Client: An arginine on one strand of my target, aspartate 1-decarboxylase from Bacteroidota, faces the light chain of my antibody Fv. How is it held, and what surrounds it?

The target sequence is: MLIQLLRTKIQQLVVSESSISYPGSIALPDELIEAAGLRLFELVHVNNATNGNRIITYVVRSKNEGLVTVNGAASKLFNKGDLIHVLAFGYFTEEDAVGFEPRIIYADAENRLIEAKTYAF

The starting Fv is: VH: EVQLVQSGAEVKKPGSSVKVSCKASGGSFNKYGYSWVRQAPGQGLEWMGGIVPRFGLTNYAQKFQGRVTITADESTSTAYMELSSLRSEDTAVYYCARASRYAMSSLLGSWGQGTLVTVSS VL: NFMLTQPHSVSESPGKTVTISCTRSSGSIDDSLIYWYQQRPGSAPTTVIYRDNKRPSGVPDRFSGSIDSSSNSASLTISGLKTEDEADYYCQSKDYDVHSTVFGGGTKLTVL

A model of the two together, with the target as the first chain:
């Protein structure tokens, strides 16, 4: 049996811009993608801590350091300066789930990597 | 600022194993990934695999799956690469390189001096 | 899984400009960042360009990197060529599908 667990979370990103004209996605700085162990086009949940809105979308790479962009129709739920969390979930066998610790990525107000940790639940 | 110092040259017989060390100084060892790259005489660079010590994560190039083992010792700030079932075509210089923070694929940092491994009978 | 193709060799006179190409075989060059390494004979590689177009501290501004989406390629440009620029140059990118690294085949630069 497979269970779904939080695999990684990027905390406290600041929305740099939103663009309705681009295909639906969230663009993240490469440093954060790599540290979080995300793949391009991976499904993520985006929680808007500023206004309570939530979306499900996929990851693309931002070419600019510190730029986090919410693209597509979902951009109407996000404004520049909003604080967001990005969450990815994985499917685990019950055996692989034992002792699994999700990766938690912390960024500063300029969306620069500060540190990463794992948590035991 | 970080320096990577590798173990000395080795001469090995076919079918044996080699373990190369890479000691990092001047930085937070467990906040970075480390990659291993080899170069056969007169040939290009070839990525073998890497490790992120903070997460205990390893990844190997498909070509080396089953023959390469990459480990790290946080207490000595040392990464290791072991290659088994050596063949004459494994004769190469083996480099370690420090990758991006919490990642193993982006080779932004310092490279070790290289370790020549010669496989001959 | 993709390949990065570089010319085998290039040559140019001191003071001139050379461009070394790096063409991606499948998927878009824009999908991941490009890194460039210089390797002098008998030495470990050193980074000359990271994240497409940025220079590490100590790398002269005559080294520059660029991306051409229409040809699906990256380029390393070296202006004001000096004899010490004679080296092998490798491009490199990440393969996000398998979380691995891909190197180009390398380009030998000769300064005549």
């Amino acid at each position: 049996m497979l269970i779904q667990l939080l695999r990684t979370k990027i905390q406290q990103l600041v929305v740099s811009e939103s663009s309705i004209s681009y295909p639906g996605s969230i663009a993240l700085p490469d440093e954060l993608i790599e540290a979080a162990g995300l793949r391009l086009f991976e499904l993520v949940h985006v929680n808007n801590a500023t206004n309570g809105n939530r979306i499900i979308t996929y990851v693309v790479r931002s070419k600019n350091e510190g730029l986090v962009t919410v693209n597509g129709a979902a951009s109407k739920l996000f404004n520049k300066g909003d604080l967001i969390h990005v969450l990815a979930f994985g499917y685990f066998t019950e055996e692989d789930a034992v002792g699994f610790e999700p990766r938690i990525i912390y960024a500063d107000a300029e969306n620069r990597l500060i540190e990463a940790k794992t948590y035991a639940f | 600022e970080v320096q990577l110092v590798q173990s000395g040259a080795e001469v090995k017989k076919p079918g044996s194993s080699v373990k190369v060390s890479c000691k990092a100084s001047g930085g937070s060892f467990n906040k970075y990934g480390y990659s291993w790259v080899r170069q056969a005489p007169g040939q290009g660079l070839e990525w073998m695999g890497g490790i992120v010590p903070r997460f205990g994560l390893t990844n190997y190039a498909q070509k080396f799956q089953g023959r390469v083992t990459i480990t790290a010792d946080e207490s000595t700030s040392t990464a290791y690469m072991e290659l088994s079932s050596l063949r004459s075509e494994d004769t190469a210089v083996y480099y370690c390189a420090r990758a991006s923070r919490y990642a193993m694929s982006s080779l932004l940092g310092s490279w070790g001096q290289g370790t020549l491994v010669t496989v001959s009978s | 899984n993709f390949m990065l193709t570089q010319p085998h060799s290039v040559s140019e006179s001191p003071g001139k400009t050379v461009t070394i190409s790096c063409t991606r075989s499948s998927g878009s060059i824009d999908d991941s960042l490009i890194y460039w390494y210089q390797q002098r004979p008998g030495s470990a590689p050193t980074t000359v360009i990271y994240r497409d177009n940025k220079r590490p501290s100590g790398v002269p501004d005559r080294f520059s990197g660029s991306i051409d989406s229409s040809s699906n390629s990256a380029s390393l440009t070296i202006s004001g060529l000096k004899t010490e620029d004679e080296a092998d140059y490798y491009c490199q990118s990440k393969d996000y599908d398998v979380h691995s690294t891909v190197f180009g085949g390398g380009t030998k630069l000769t300064v005549l």

Consultant: That is R61, which hydrogen-bonds to the backbone of CDR-L1. Nearby, CDR-L3 and CDR-H3 meet the target helix bearing D30 and E34, while CDR-H2 and CDR-H3 reach the stretch around L113 and A116. Every structure and binding outcome here is computed, and none is measured. Binder residues carry H: or L: for the heavy or light chain, target residues have no prefix, and numbering is sequential along each chain.

Client: Call the running best the template. How would you describe the impact of L:V98->A on binding?

Consultant: Negative, most likely. The valine in CDR-L3 only grazes R39, yet with alanine the complex cannot be modelled reliably. So faint a contact hardly explains that, though the branched side chain may help shape the loop. The starting design remains the template.

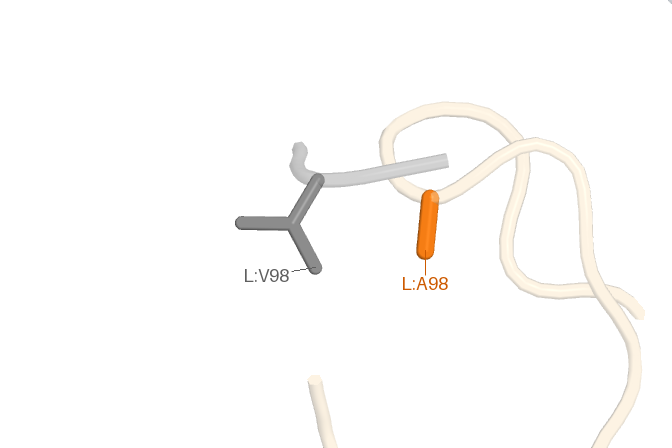
L:V98->A, with no target residue near enough to draw; close-ups show the old side chain in gray, the new in orange and target residues in blue. These views use one predicted model apiece and draw its polar contacts as dashes; the text counts only contacts that most of the models share.

Client: Is the H:S100->T/L:Y96->A variant predicted to be the better binder here?

Consultant: No, predicted far worse, with no dependable placement on the target. In the template, H:S100 of CDR-H3 just brushes E34, whereas L:Y96 of CDR-L3 hydrogen-bonds to D30 and rests against I33 and L40. Removing that ring is the likelier cause, but this step cannot separate the edits.

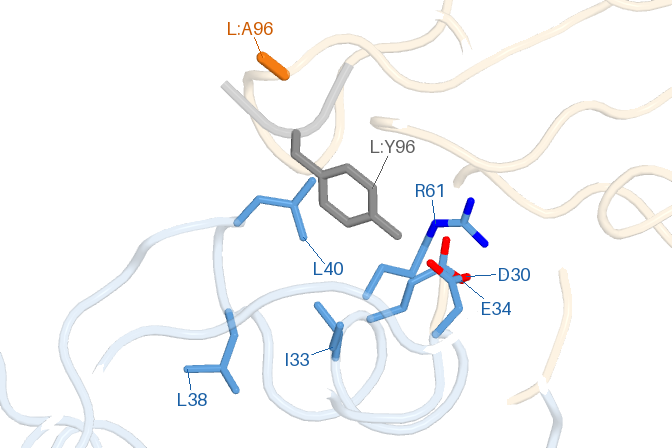
L:Y96->A beside target D30, I33, L40 and R61.

Client: I'm curious whether H:F55->Q/H:A103->G leaves the target bound more firmly than the template does.

Consultant: No, much less firmly by prediction. H:F55 in CDR-H2 lies against R103, A116 and T118, and H:A103 in CDR-H3 against E34; the variant finds no convincing pose. Glutamine gives up an aromatic face, and glycine removes a methyl while loosening the backbone, so either could be responsible.

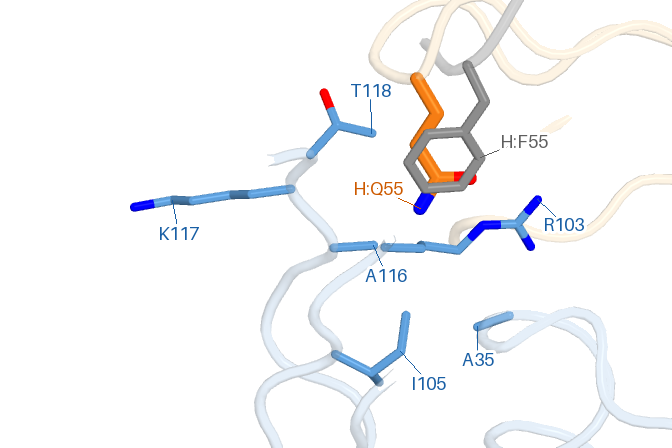
H:F55->Q among target residues including R103, A116 and T118.

Client: Does H:R101->E/L:R51->L confer improved recognition of the target?

Consultant: No, predicted recognition worsens sharply. H:R101 in CDR-H3 leans on L113 and hydrogen-bonds to its backbone, while L:R51 in CDR-L2 forms a salt bridge with E65. The variant's contacts are too uncertain to read. Removing positive charges and adding a negative one probably suits this acidic surface poorly.

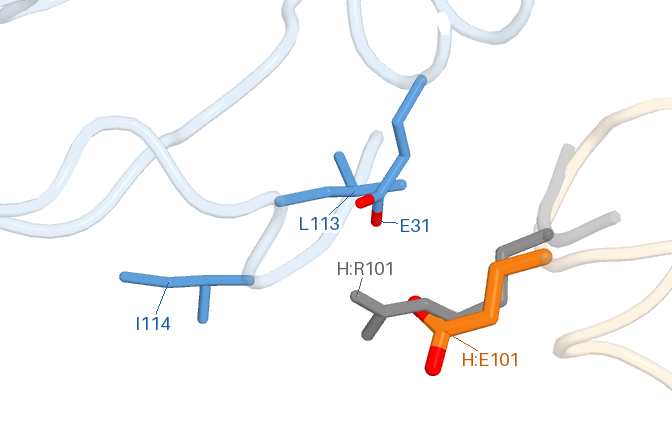
H:R101->E near target E31, L113 and I114.

Client: What impact does H:Y102->F/L:H99->F have on binding?

Consultant: Strongly negative, the prediction suggests. H:Y102 in CDR-H3 touches A35, L113, E115 and A116, and L:H99 in CDR-L3 skims the loop from G37 to R39. With both phenylalanines, no trustworthy pose emerges. Each edit keeps a ring but removes polar atoms; the contacts do not reveal which loss matters.

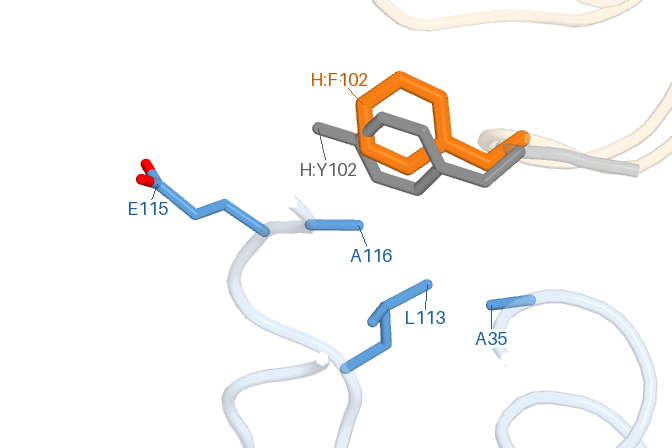
H:Y102->F with target A35, L113, E115 and A116.

Client: Is L:S32->K expected to make the better binder?

Consultant: No, it is expected to be far worse. This CDR-L1 serine has only a glancing contact with R61, but adjoins the backbone that holds it. The lysine variant cannot be placed with confidence. A long, positive side chain may crowd or repel the arginine.

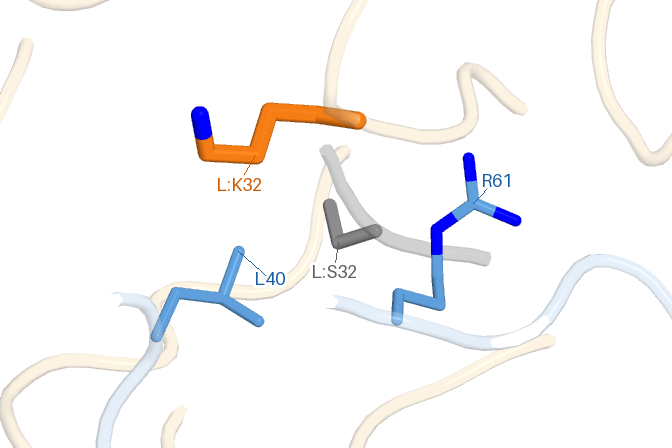
L:S32->K next to target L40 and R61.

Client: I'd like your insight on whether H:A103->L holds the target more firmly.

Consultant: Yes, more firmly in the model. Alanine reaches only E34, whereas leucine spreads across D30, E31 and E34, plausibly covering the carbon portions of these acidic helix residues. The pose shifts: H:F55 leaves R103 and T118 for L113, I114 and E115, and H:R101 loses its hydrogen bond to the L113 backbone. This variant becomes the template.

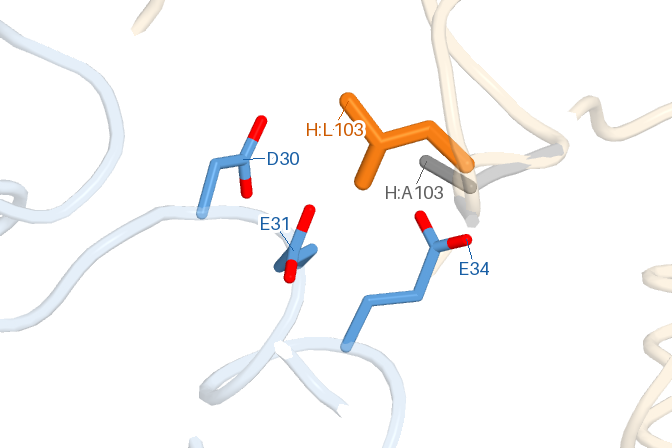
H:A103->L alongside target D30, E31 and E34.

Client: Does H:L57->W/L:T101->G improve recognition?

Consultant: Yes, predicted recognition improves. In CDR-H2, leucine meets A35 and A116; tryptophan keeps both and adds R103, I105 and L113, a largely nonpolar patch suited to a broad ring. H:R54 also gains a salt bridge to E115 and a hydrogen bond to the I114 backbone. Position L:101 in CDR-L3 has no lasting target contact either way, so its share is unclear. Both edits enter the template.

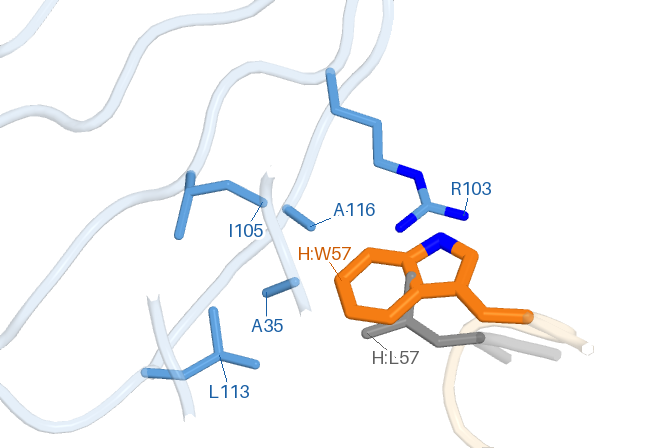
H:L57->W with target A35, R103, I105, L113 and A116.

Client: How would you describe the impact of L:Y96->N?

Consultant: Very negative, going by the prediction. Asparagine keeps the hydrogen bond to D30 and the contact with L40, but loses tyrosine's packing against D30, I33 and R61. The template's salt bridge from H:R101 to E31 goes too. Hydrogen bonding alone appears insufficient here without the ring.

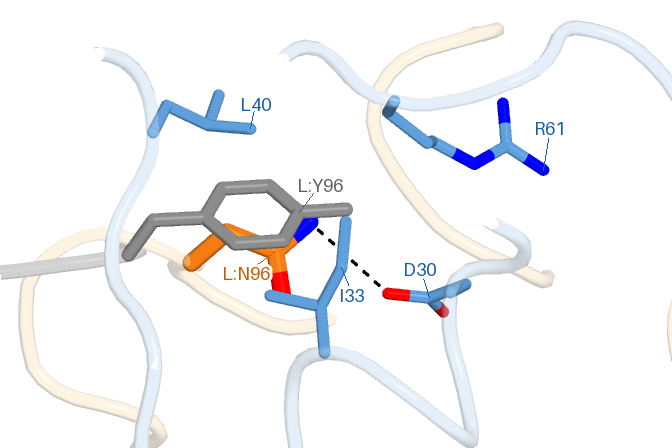
L:Y96->N facing target D30, I33, L40 and R61.

Client: Is H:R54->M/H:R101->H predicted to bind better?

Consultant: No, predicted worse. Methionine in CDR-H2 gives up the links to I114 and E115. Histidine loses the E31 salt bridge and the L113 backbone bond, scarcely reaching L113. The pose moves, drawing H:W57 off A35 and I105. Any relief from removing a positive charge near R112, and a new bridge from H:K31 to E115, seem not to compensate.

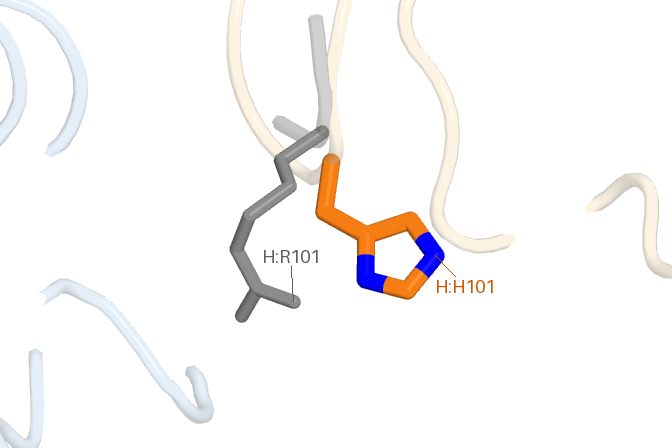
H:R101->H, with no target residue close enough to appear.

Client: I wonder whether H:F55->Y leaves the target more firmly bound.

Consultant: No, far less firmly, as modelled. Tyrosine gains a hydrogen bond to the A116 backbone and still rests on that residue, but loses L113 and E115. H:W57 also parts from L113. Accommodating the hydroxyl apparently costs more in packing than the new bond returns.

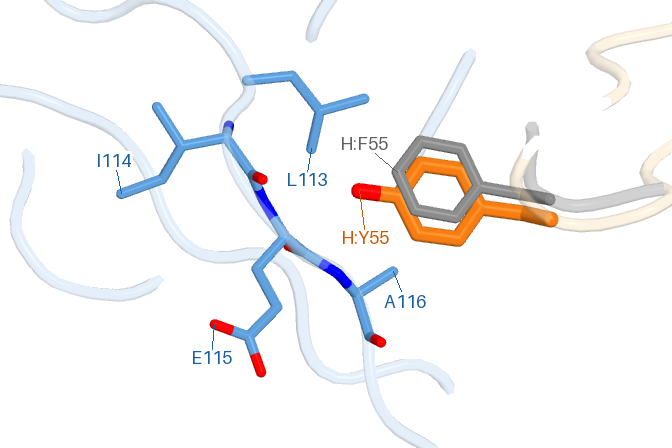
H:F55->Y beside target L113, I114, E115 and A116.

Client: Does H:Y102->W confer better recognition?

Consultant: No, computed recognition worsens. Tyrosine now sits against E31 and L113, with its backbone hydrogen-bonded to E31. Tryptophan keeps L113 but trades E31 for E115 and A116. The binder shifts, breaking the bond from H:R54 to I114, which suggests the larger ring fits only at its neighbours' expense.

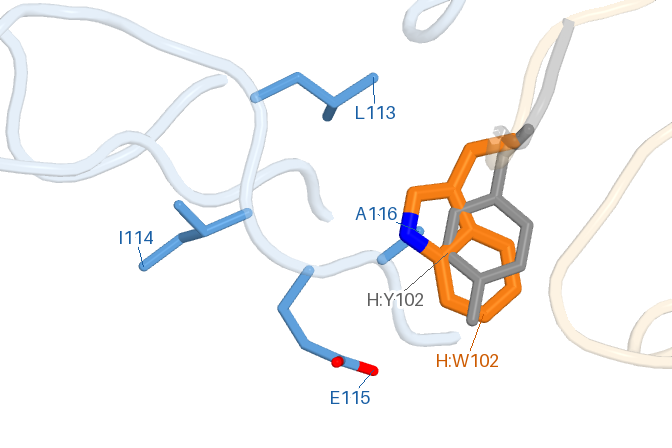
H:Y102->W near target L113, I114, E115 and A116.

Client: What is the impact of H:F55->Y/L:D30->P?

Consultant: Heavily negative, by prediction. Proline in CDR-L1 preserves the backbone hydrogen bond to R61. Tyrosine again keeps only A116, now without a hydrogen bond, and H:R54 loses its hold on I114 and E115. Since the tyrosine edit fares badly alone, it could account for this step; proline's effect is unresolved.

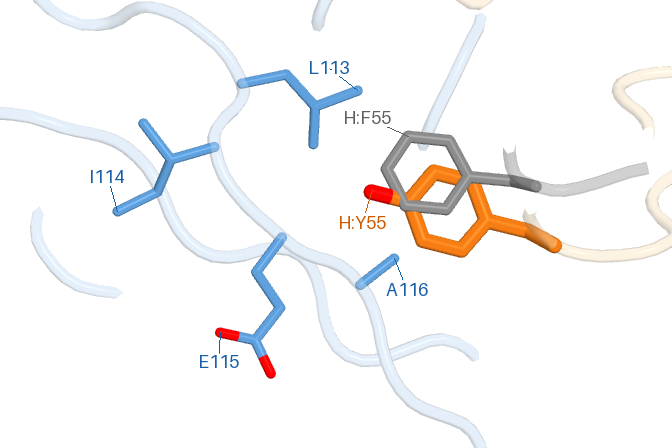
H:F55->Y, from the paired edit, with target L113 through A116.

Client: Is the H:W57->V variant predicted to be the better binder?

Consultant: No, predicted far worse. Valine only brushes A35, R103 and A116 and misses I105 and L113, while H:R54 loses its links to I114 and E115. This step isolates the tryptophan: valine is also nonpolar, so reach and surface area seem to be what count.

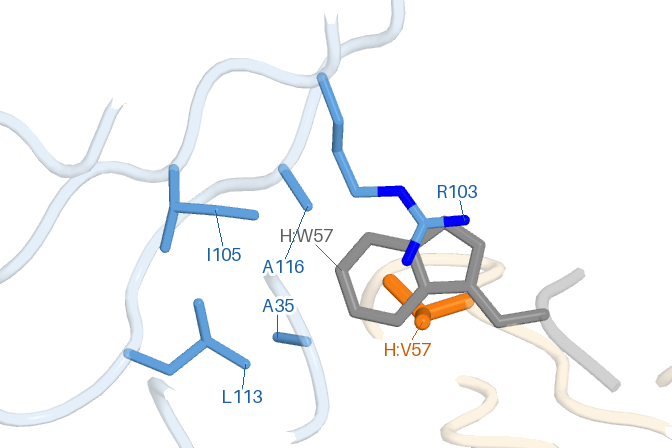
H:W57->V among target A35, R103, I105, L113 and A116.

Client: I'm curious whether H:S100->R/H:L107->D gives a firmer hold than the template.

Consultant: Yes, a firmer one is predicted. Neither CDR-H3 position touches the target consistently before or after, and L:D31 even loses its contact with L40, so the contacts do not explain the gain. The new charges might steady the loop, but that is conjecture. Both edits join the template.

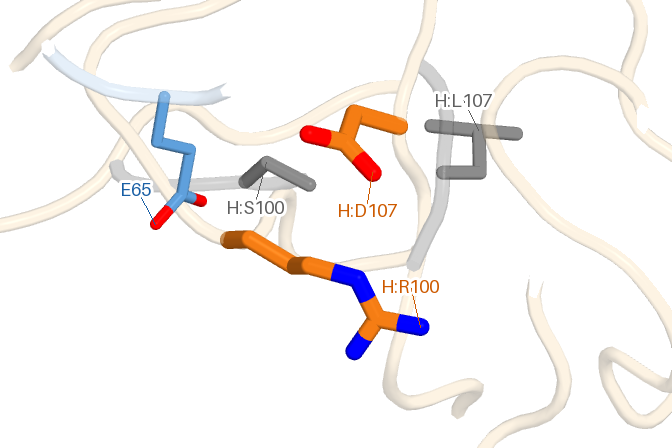
H:S100->R/H:L107->D with target E65.

Client: Does H:Y102->E/L:D52->K confer improved recognition?

Consultant: No, recognition is expected to worsen greatly, and no reliable pose remains. In the template, H:Y102 lies against E31 and L113, and L:D52 in CDR-L2 forms a salt bridge with K63. The edits would put like charges beside E31 and K63, so repulsion at either site is plausible, as is the cost of losing the ring. The template stands.

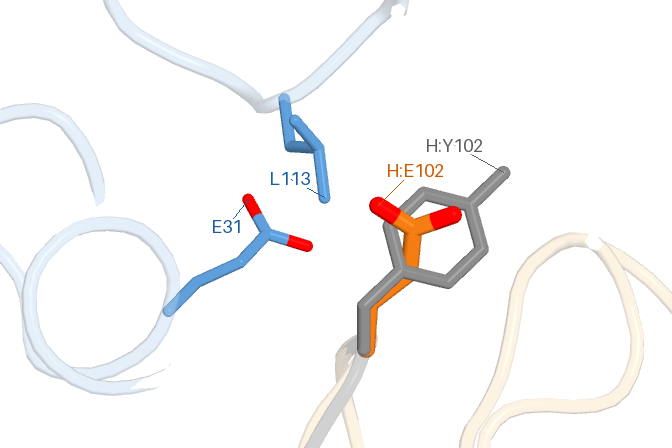
H:Y102->E beside target E31 and L113.

Client: Which design ranks best overall?

Consultant: The one carrying H:L57->W/H:S100->R/H:A103->L/H:L107->D/L:T101->G. It is predicted to bind far better than the start, with a confidently modelled interface.

Its sequence is: VH: EVQLVQSGAEVKKPGSSVKVSCKASGGSFNKYGYSWVRQAPGQGLEWMGGIVPRFGWTNYAQKFQGRVTITADESTSTAYMELSSLRSEDTAVYYCARARRYLMSSDLGSWGQGTLVTVSS VL: NFMLTQPHSVSESPGKTVTISCTRSSGSIDDSLIYWYQQRPGSAPTTVIYRDNKRPSGVPDRFSGSIDSSSNSASLTISGLKTEDEADYYCQSKDYDVHSGVFGGGTKLTVL

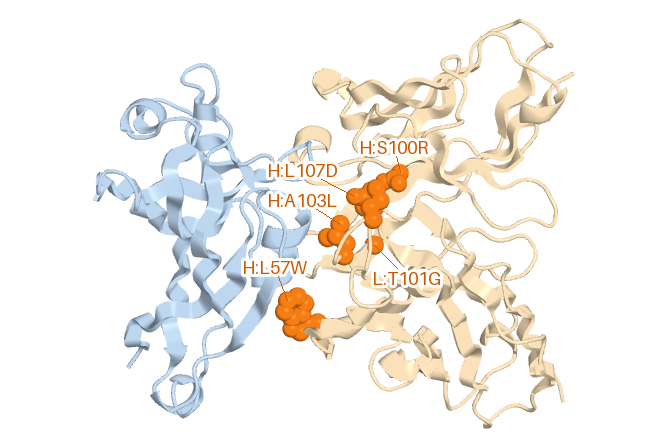
The whole final complex, with the target pale blue, the binder pale orange and side chains that differ from the start as orange spheres.

Client: So what does this target want from a binder?

Consultant: The predictions favor well-fitted rings: tryptophan at H:57 spanning A35, I105 and L113, phenylalanine at H:55 against L113, E115 and A116, tyrosine at H:102 between E31 and L113, and tyrosine at L:96 over D30, I33 and L40. At H:103, they prefer leucine to alanine for covering the acidic helix.

Around these, the favored design pairs opposite charges: H:R54 with E115, H:R101 with E31, L:R51 with E65, L:K94 with E34, L:D52 with K63 and L:D97 with R39, though no step isolates any of those pairs. The CDR-L1 backbone holds R61, with a small serine preferred at L:32.

The predictions argue against shrinking H:W57 or L:Y96, adding a hydroxyl to H:F55, enlarging H:Y102, or placing lysine beside R61. They also advise care at loop positions with little direct contact, such as L:V98, where even a small edit can weaken expected binding.